# Fitting a helical minibinder to a SUEL-type lectin domain

An exposed loop with greasy side chains set among charged ones poses a chemical problem: a binder has to cover the nonpolar atoms without stranding the charges away from water. Such was the site on this target, a SUEL-type lectin domain-containing protein from Brassicaceae, possibly represented here by a single domain.

Target sequence: MDVPLHGHGKRILSGSTRSPRSDSGANGYTVCADTSEVQGKMMPPDFDCQQGDVISAIKFADYGQATGACGTYKRGKCGGRNTLNIVKKRCLGKGKCELLAPGKIFGPTNCKGTIRLVIEATCKKT

Starting binder, 84 residues: LHINLEPGSEQLSISLEYSVDKILEYLRANGVDPDEFLAFLADLKVFGLENTKDERMRDRIRRKFRELKAMAEEYREEVRRRQQ

Computed backbone of the complex, before any changes:
Amino acid sequence: MDVPLHGHGKRILSGSTRSPRSDSGANGYTVCADTSEVQGKMMPPDFDCQQGDVISAIKFADYGQATGACGTYKRGKCGGRNTLNIVKKRCLGKGKCELLAPGKIFGPTNCKGTIRLVIEATCKKT
Amino acid sequence: LHINLEPGSEQLSISLEYSVDKILEYLRANGVDPDEFLAFLADLKVFGLENTKDERMRDRIRRKFRELKAMAEEYREEVRRRQQ
């Protein structure tokens, strides 16, 4: 098996990506939320750290038409204007973060077509 | 949460006690539009979590909807293959 990128350091809350692994070190590990709109509705993501850990940083957040996958997300040409700040306010320092009704939380976009919510964060032991 | 399996209902509820396989049988038998079901699941998860304060029950809700979403996405692919 030749997998140049190991998925063990990443955690994916939705989609088909691999779960990361937490070590006892100080660096932490990555978790991602990745969900798309279907018929104007979006499944609220499960966005949590392993037991006892907290969300220590938000590395990327977009409510729009980002491309890529966990670890390689890039912002698209449209999306909510305040997504990163909203995620930081709701999630930093918490073991889990509930983002019920993402359309209400993140507000309107200038997107034509399907909206995708993507968040890449770091979890650390407290 | 309960599954309302009556045809023609505008509201469906899903019991946390129902197996994913039983729900899949219902979807197949009634020709349910998979995208409509996924949109319904999104609303139902919000409702469940907004009306549940107990963390153990909230964790059960999260796990159940993770399973339901995965099943519904597979059902969607099954339907797409049949349309070829």

All structures and changes in binding described here came from computation, not from experimental observation. Each variant was made from the best design so far, the incumbent, and compared with it. Replacements always refer to the binder.

## Helix 3 and the target loop

The first variant, D35Y, replaced an aspartate on helix 3 that rested against target V38. It was far less likely to bind, by the model. No reliable placement emerged, though a bulky aromatic ring may have been hard to accommodate there.

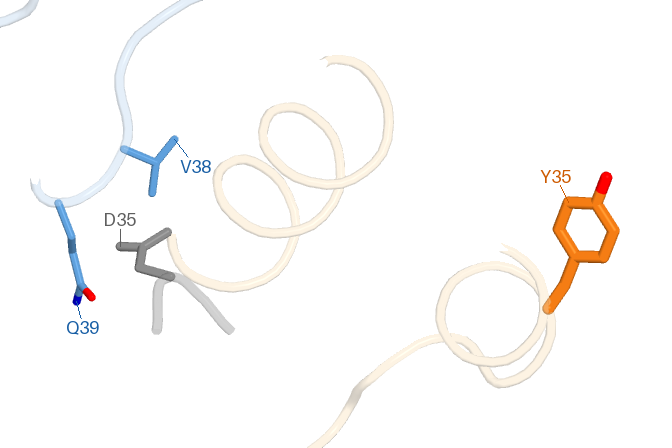
D35Y is overlaid on the earlier pose near target V38 and Q39, with the old side chain gray, the new one orange and target residues blue. These views use one predicted model apiece and draw its polar contacts as dashes; the description keeps to bonds found in a majority of the models.

Next came D43N+K45I+R76Y. Binder D43 had formed a salt bridge with target K41, and R76 had grazed target V38. Binder K45 had lain against target M43 and P44, hydrogen-bonding to the P44 backbone and pairing with target D46. The variant ranked worse. Its position on the target was uncertain; lost charge pairing was a plausible cause, but no replacement could be singled out.

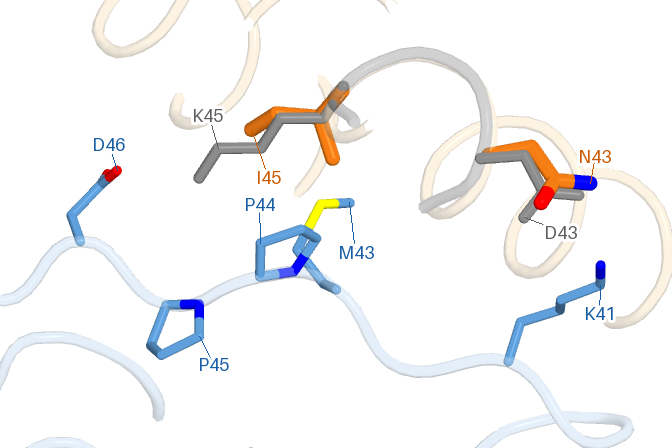
K45I and D43N are overlaid on the earlier pose beside target K41, M43, P44 and D46.

## Helix 4 and the polar rim

K69R exchanged one positive side chain for another on helix 4, where the lysine had touched target M43. The modelled interface improved, and this variant became the incumbent. Arginine kept the M43 contact, leaned against target T35 and hydrogen-bonded to target S14 and T35. Its longer reach and guanidinium group may have helped, but the binder also moved, so the gain could not be pinned on those bonds.

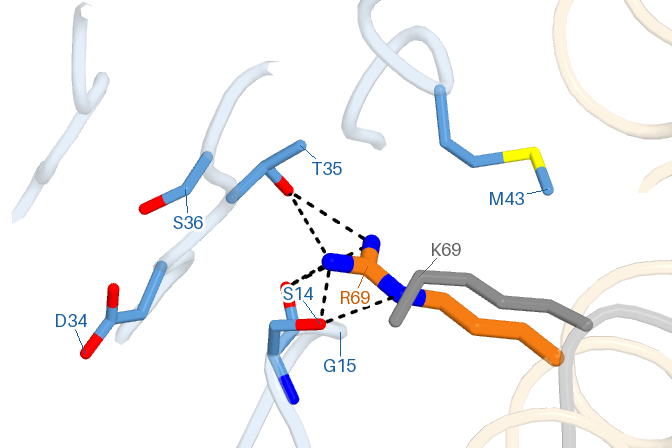
K69R is shown near target S14, T35 and M43.

In R58M, a neutral side chain replaced the helix 4 arginine that had paired with target E98. This was predicted to diminish binding greatly, and no dependable pose remained. Methionine has length but no charge, which suggested that the salt bridge had helped to position the binder.

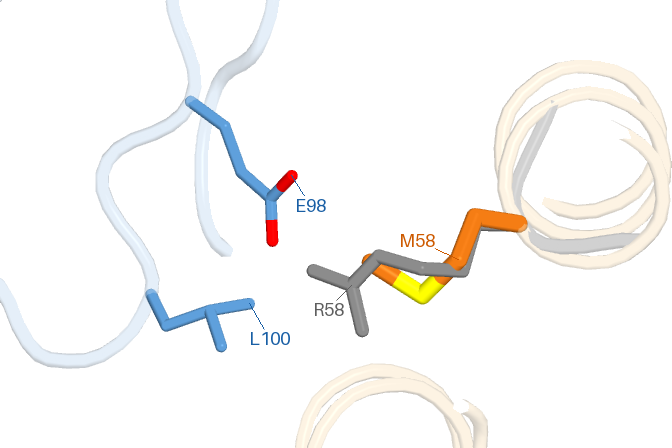
R58M is overlaid on the earlier pose beside target E98 and L100.

F65P put proline within helix 4, in place of a ring that had touched target M43. The variant ranked far worse and could not be placed with confidence. Proline lacks the backbone NH needed for helical hydrogen bonding, so it may have distorted the helix as well as removing nonpolar surface.

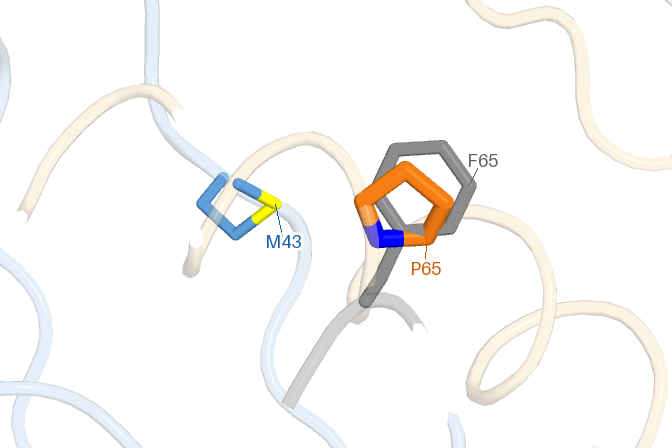
F65P is overlaid on the earlier pose next to target M43.

L49N+R66Y+E67W followed. Binder L49 had covered target L100, R66 had paired with target D46 and D48, and E67 had made no lasting contact. By the model, binding became much less likely. No trustworthy complex emerged. Losing hydrophobic cover or the charge facing the aspartates could have contributed, as could adding a bulky tryptophan.

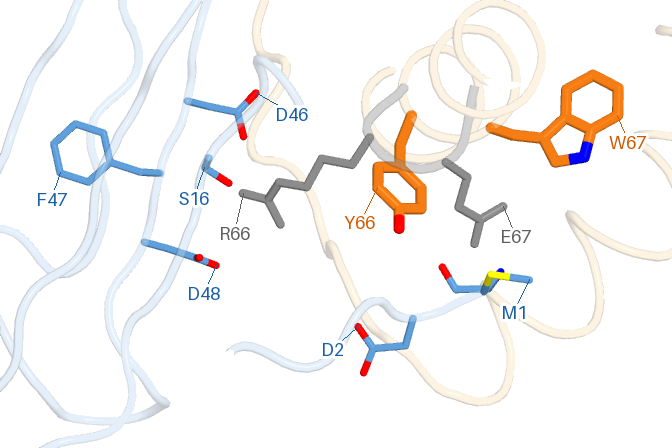
R66Y and E67W are overlaid on the earlier pose near target D46, F47 and D48.

R69M replaced the arginine that had hydrogen-bonded to target S14 and T35 and touched M43. The modelled interface deteriorated sharply. Methionine retained only the M43 contact, and the binder moved, parting its L38 from target V38. That rearrangement may have contributed, but the contacts alone did not explain so large a penalty.

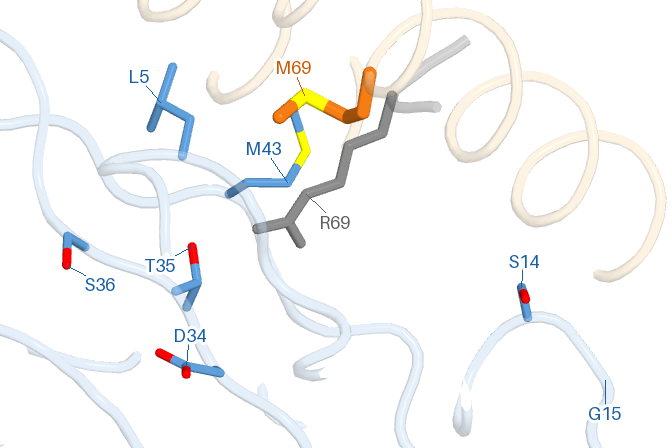
R69M is shown near target S14, T35 and M43.

## Around target M43 and along helix 4

L41Y+K45E+R66I altered both contacting helices. Binder L41 had brushed target M43, K45 had held target M43, P44 and D46, and R66 had paired with target D46 and D48. A large drop in binding was predicted, with no convincing pose. Removing positive charges and adding a negative one probably suited this acidic patch poorly, although the tyrosine's share was unknown.

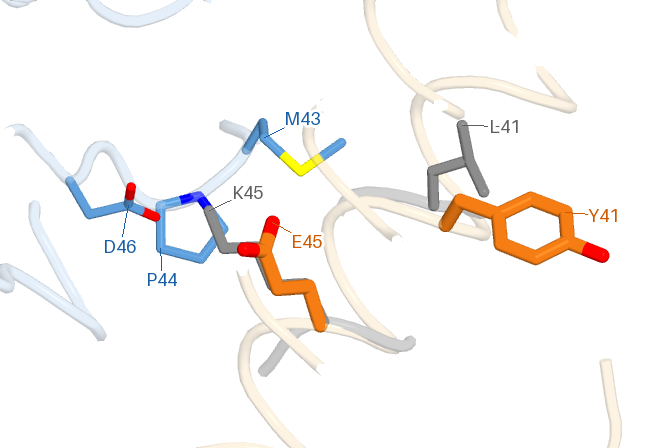
K45E and L41Y are overlaid on the earlier pose beside target M43, P44 and D46.

In L38K+F65M+E67Q, binder L38 had rested on target V38 and F65 on target M43, while E67 had lacked a regular partner. This combination ranked far worse. The model could not settle on an arrangement. A charge beside the valine, or a flexible chain replacing the ring, might have loosened the nonpolar fit.

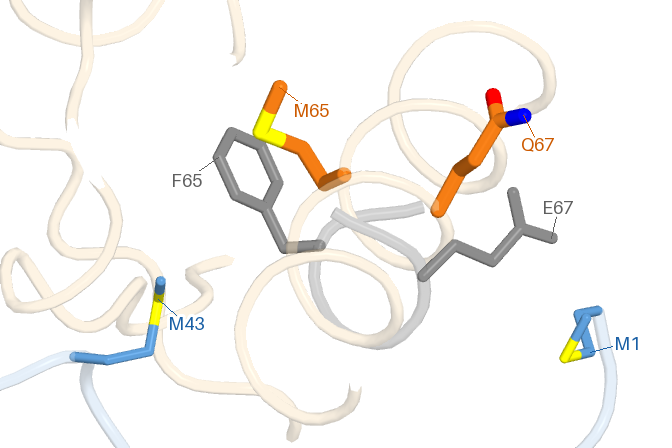
E67Q and F65M are overlaid on the earlier pose near target M1 and M43.

A70E added a negative charge at a helix 4 position with no persistent target contact. The variant was more likely to bind, by the model, and took over as incumbent. Glutamate found no lasting partner on the target either, so the contacts left the gain unexplained.

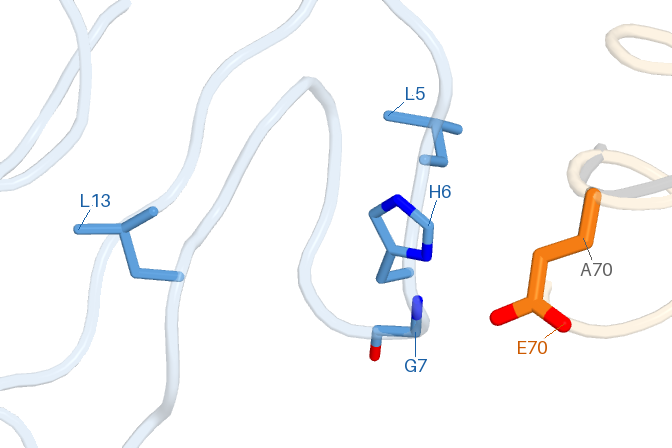
A70E is shown with target L5, H6, G7 and L13.

L41F+K45M+R58Y came next. Binder L41 had touched target M43, K45 had engaged target M43, P44 and D46, and R58 had paired with target E98. The modelled interface deteriorated badly, leaving the pose in doubt. Removing R58 had already proved costly on its own and might have sufficed here, so little could be concluded about the other replacements.

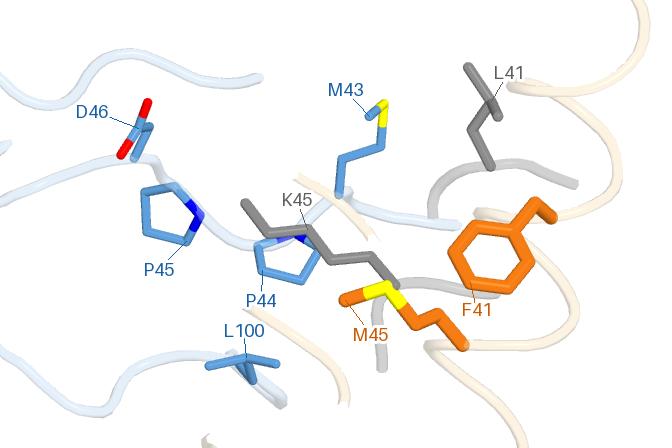
K45M and L41F are shown near target M43, P44 and D46.

## The flank near target T35 and V38

D35E lengthened by one methylene the aspartate that now lay against target V38 and Q39. This was predicted to diminish binding severely. The binder repositioned, and the glutamate only skimmed target K104. Binder L38 left target V38, and binder E55 lost its salt bridge to target K96. Since both tyrosine and glutamate had fared poorly, the position appeared to need a short side chain; charge alone was not enough.

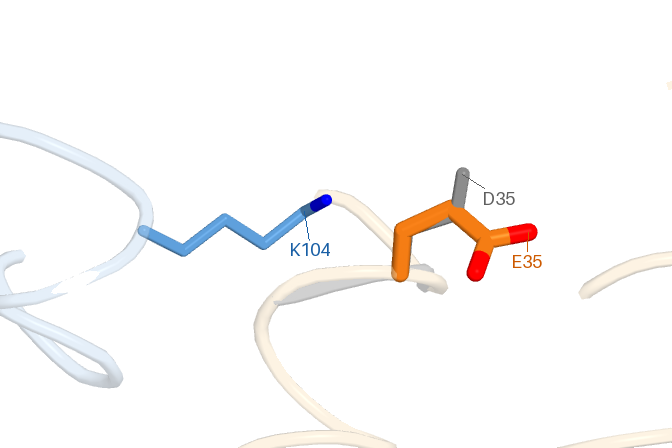
D35E is shown near target K104, with the old binder overlaid on the new pose.

R69S put a small polar residue where the incumbent's arginine had hydrogen-bonded to target T35 and touched M43. The ranking was essentially unchanged, and the incumbent stayed. Serine only brushed M43, suggesting that the hydrogen bond was dispensable in this design.

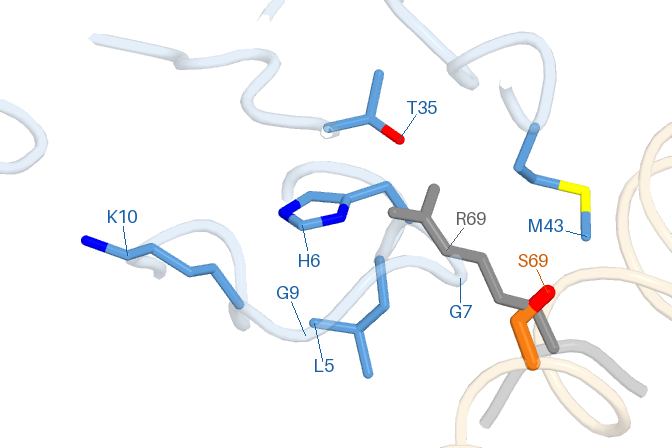
R69S is shown with target T35 and M43.

R69I replaced the same arginine, with its T35 and M43 contacts, by a branched hydrocarbon. The variant was about as likely to bind, by the model, and was not kept. Isoleucine touched target M43, while a change of pose separated binder L38 from target V38 and binder A42 from target K41. Neither a lost hydrogen bond nor a lost V38 contact could therefore fully explain methionine's earlier penalty, though that variant had lacked A70E.

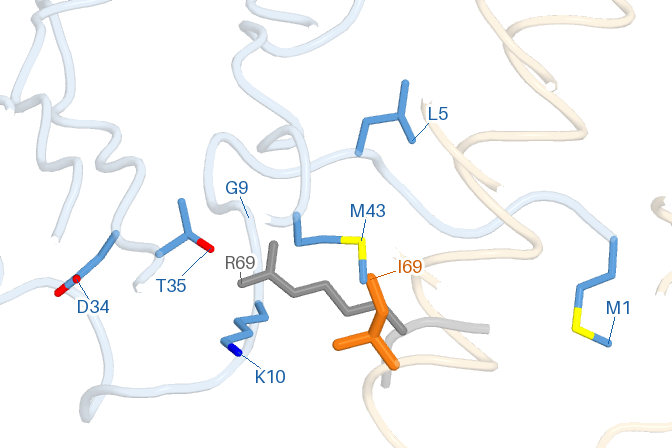
R69I is shown with target D34, T35 and M43.

## The patch at target P44 and the binder's periphery

K22E+G31D+V46I touched three regions of the binder. K22 on helix 2 and G31 in a loop had made no consistent target contact, whereas V46 on helix 3 had rested against target P44. The combination was predicted to boost binding and became the incumbent. Isoleucine kept P44 and also reached target L100, while the new acids stayed out of contact. Fuller hydrophobic cover was a plausible reason, but V46I was never tested alone.

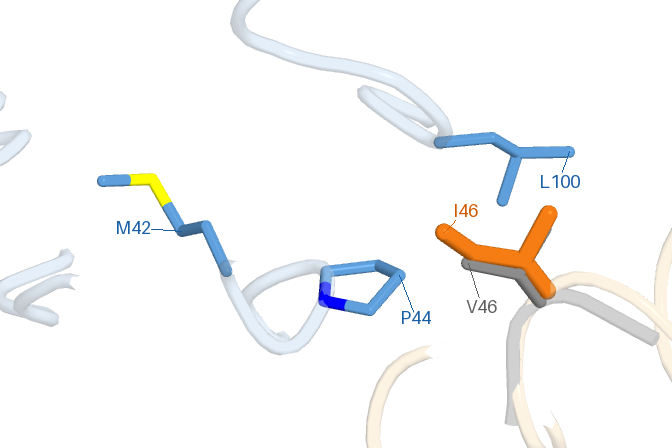
V46I is shown beside target M42, P44 and L100.

D33L replaced a binder loop aspartate that had just reached target Q39. It ranked worse. Leucine found no stable contact, and binder I46 lost touch with target L100. Aspartates just before a helix often cap its first turn, so the replacement may have unsettled helix 3.

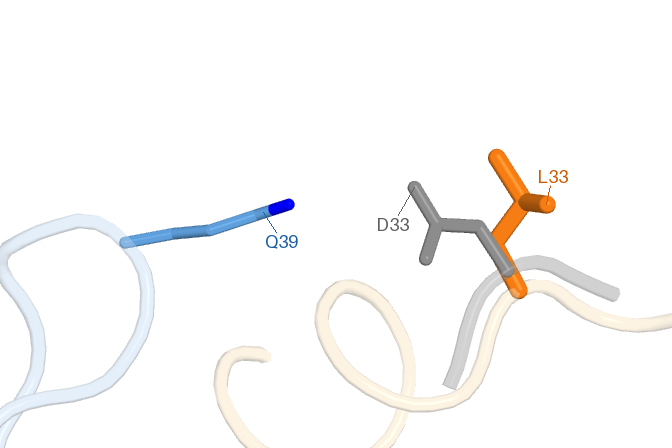
D33L is shown near target Q39.

D35P+K45R+I46K lay entirely on helix 3. Binder D35 had touched target V38 and Q39, K45 had engaged target M43, P44 and D46, and I46 had covered target P44 and L100. The model found binding far less likely and offered no credible pose. A charge on the nonpolar patch or proline's backbone constraint could have been responsible; the milder K45R could not be judged separately.

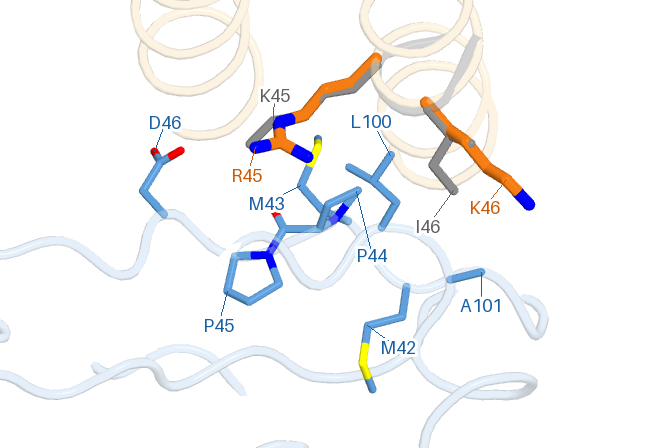
K45R and I46K are overlaid on the earlier pose near target M43, P44, D46 and L100.

S9P introduced proline into helix 1, at a position without sustained target contact. Predicted binding hardly changed, and the incumbent stayed. The proline also remained clear of the target, which may explain why it was tolerated.

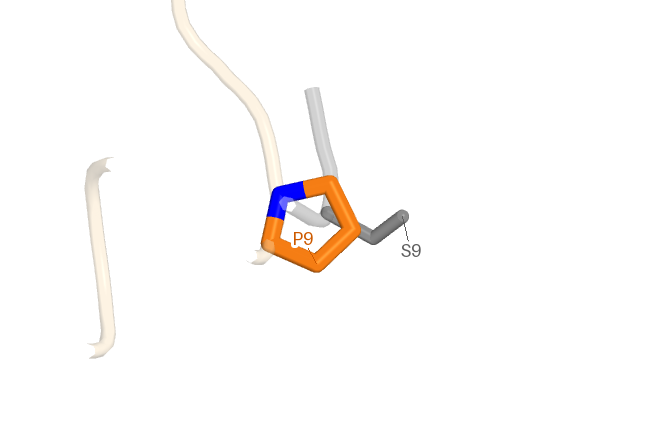
S9P is shown with no target residue close enough to draw.

## What this target wants from a binder

The best design carried K22E+G31D+V46I+K69R+A70E. It ranked far better than the start, with a confidently predicted interface.

Final sequence: LHINLEPGSEQLSISLEYSVDEILEYLRANDVDPDEFLAFLADLKIFGLENTKDERMRDRIRRKFRELREMAEEYREEVRRRQQ

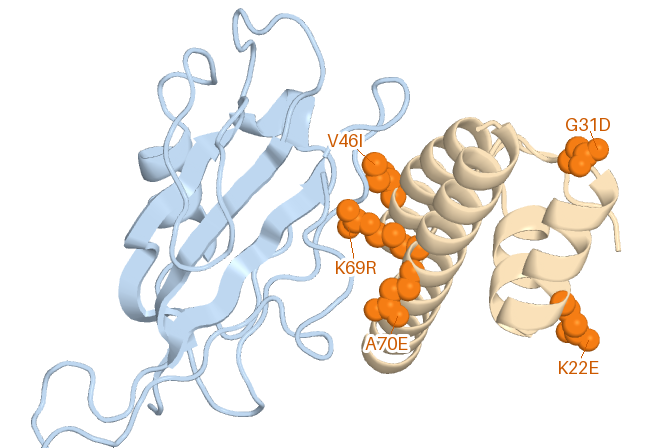
The final complex is shown with the target pale blue, the binder pale orange and side chains that differ from the start as orange spheres.

The predictions favored a nonpolar helix 3 face across the target loop: binder L38 against target V38, small A39 and A42 beside target K41, L41 and A42 against target M43, and I46 and L49 over target L100, with I46 also on P44.

Complementary charges surrounded that face. Binder D43 met target K41, E55 and D59 met target K96, R58 and R62 met target E98, and K45 and R66 met target D46. Only R58 was tested alone, so the case for the others rested on modelled contacts and, for some, combined replacements.

The predictions also favored a short aspartate at binder position 35 and an aspartate over leucine at 33. At 69, arginine outranked lysine and methionine, although serine and isoleucine matched it once the unexplained but favorable E70 was present. They argued against enlarging D35, neutralizing R58 or putting proline at 65, and, less directly, against placing charges on the nonpolar face or removing the positive ones that faced target D46.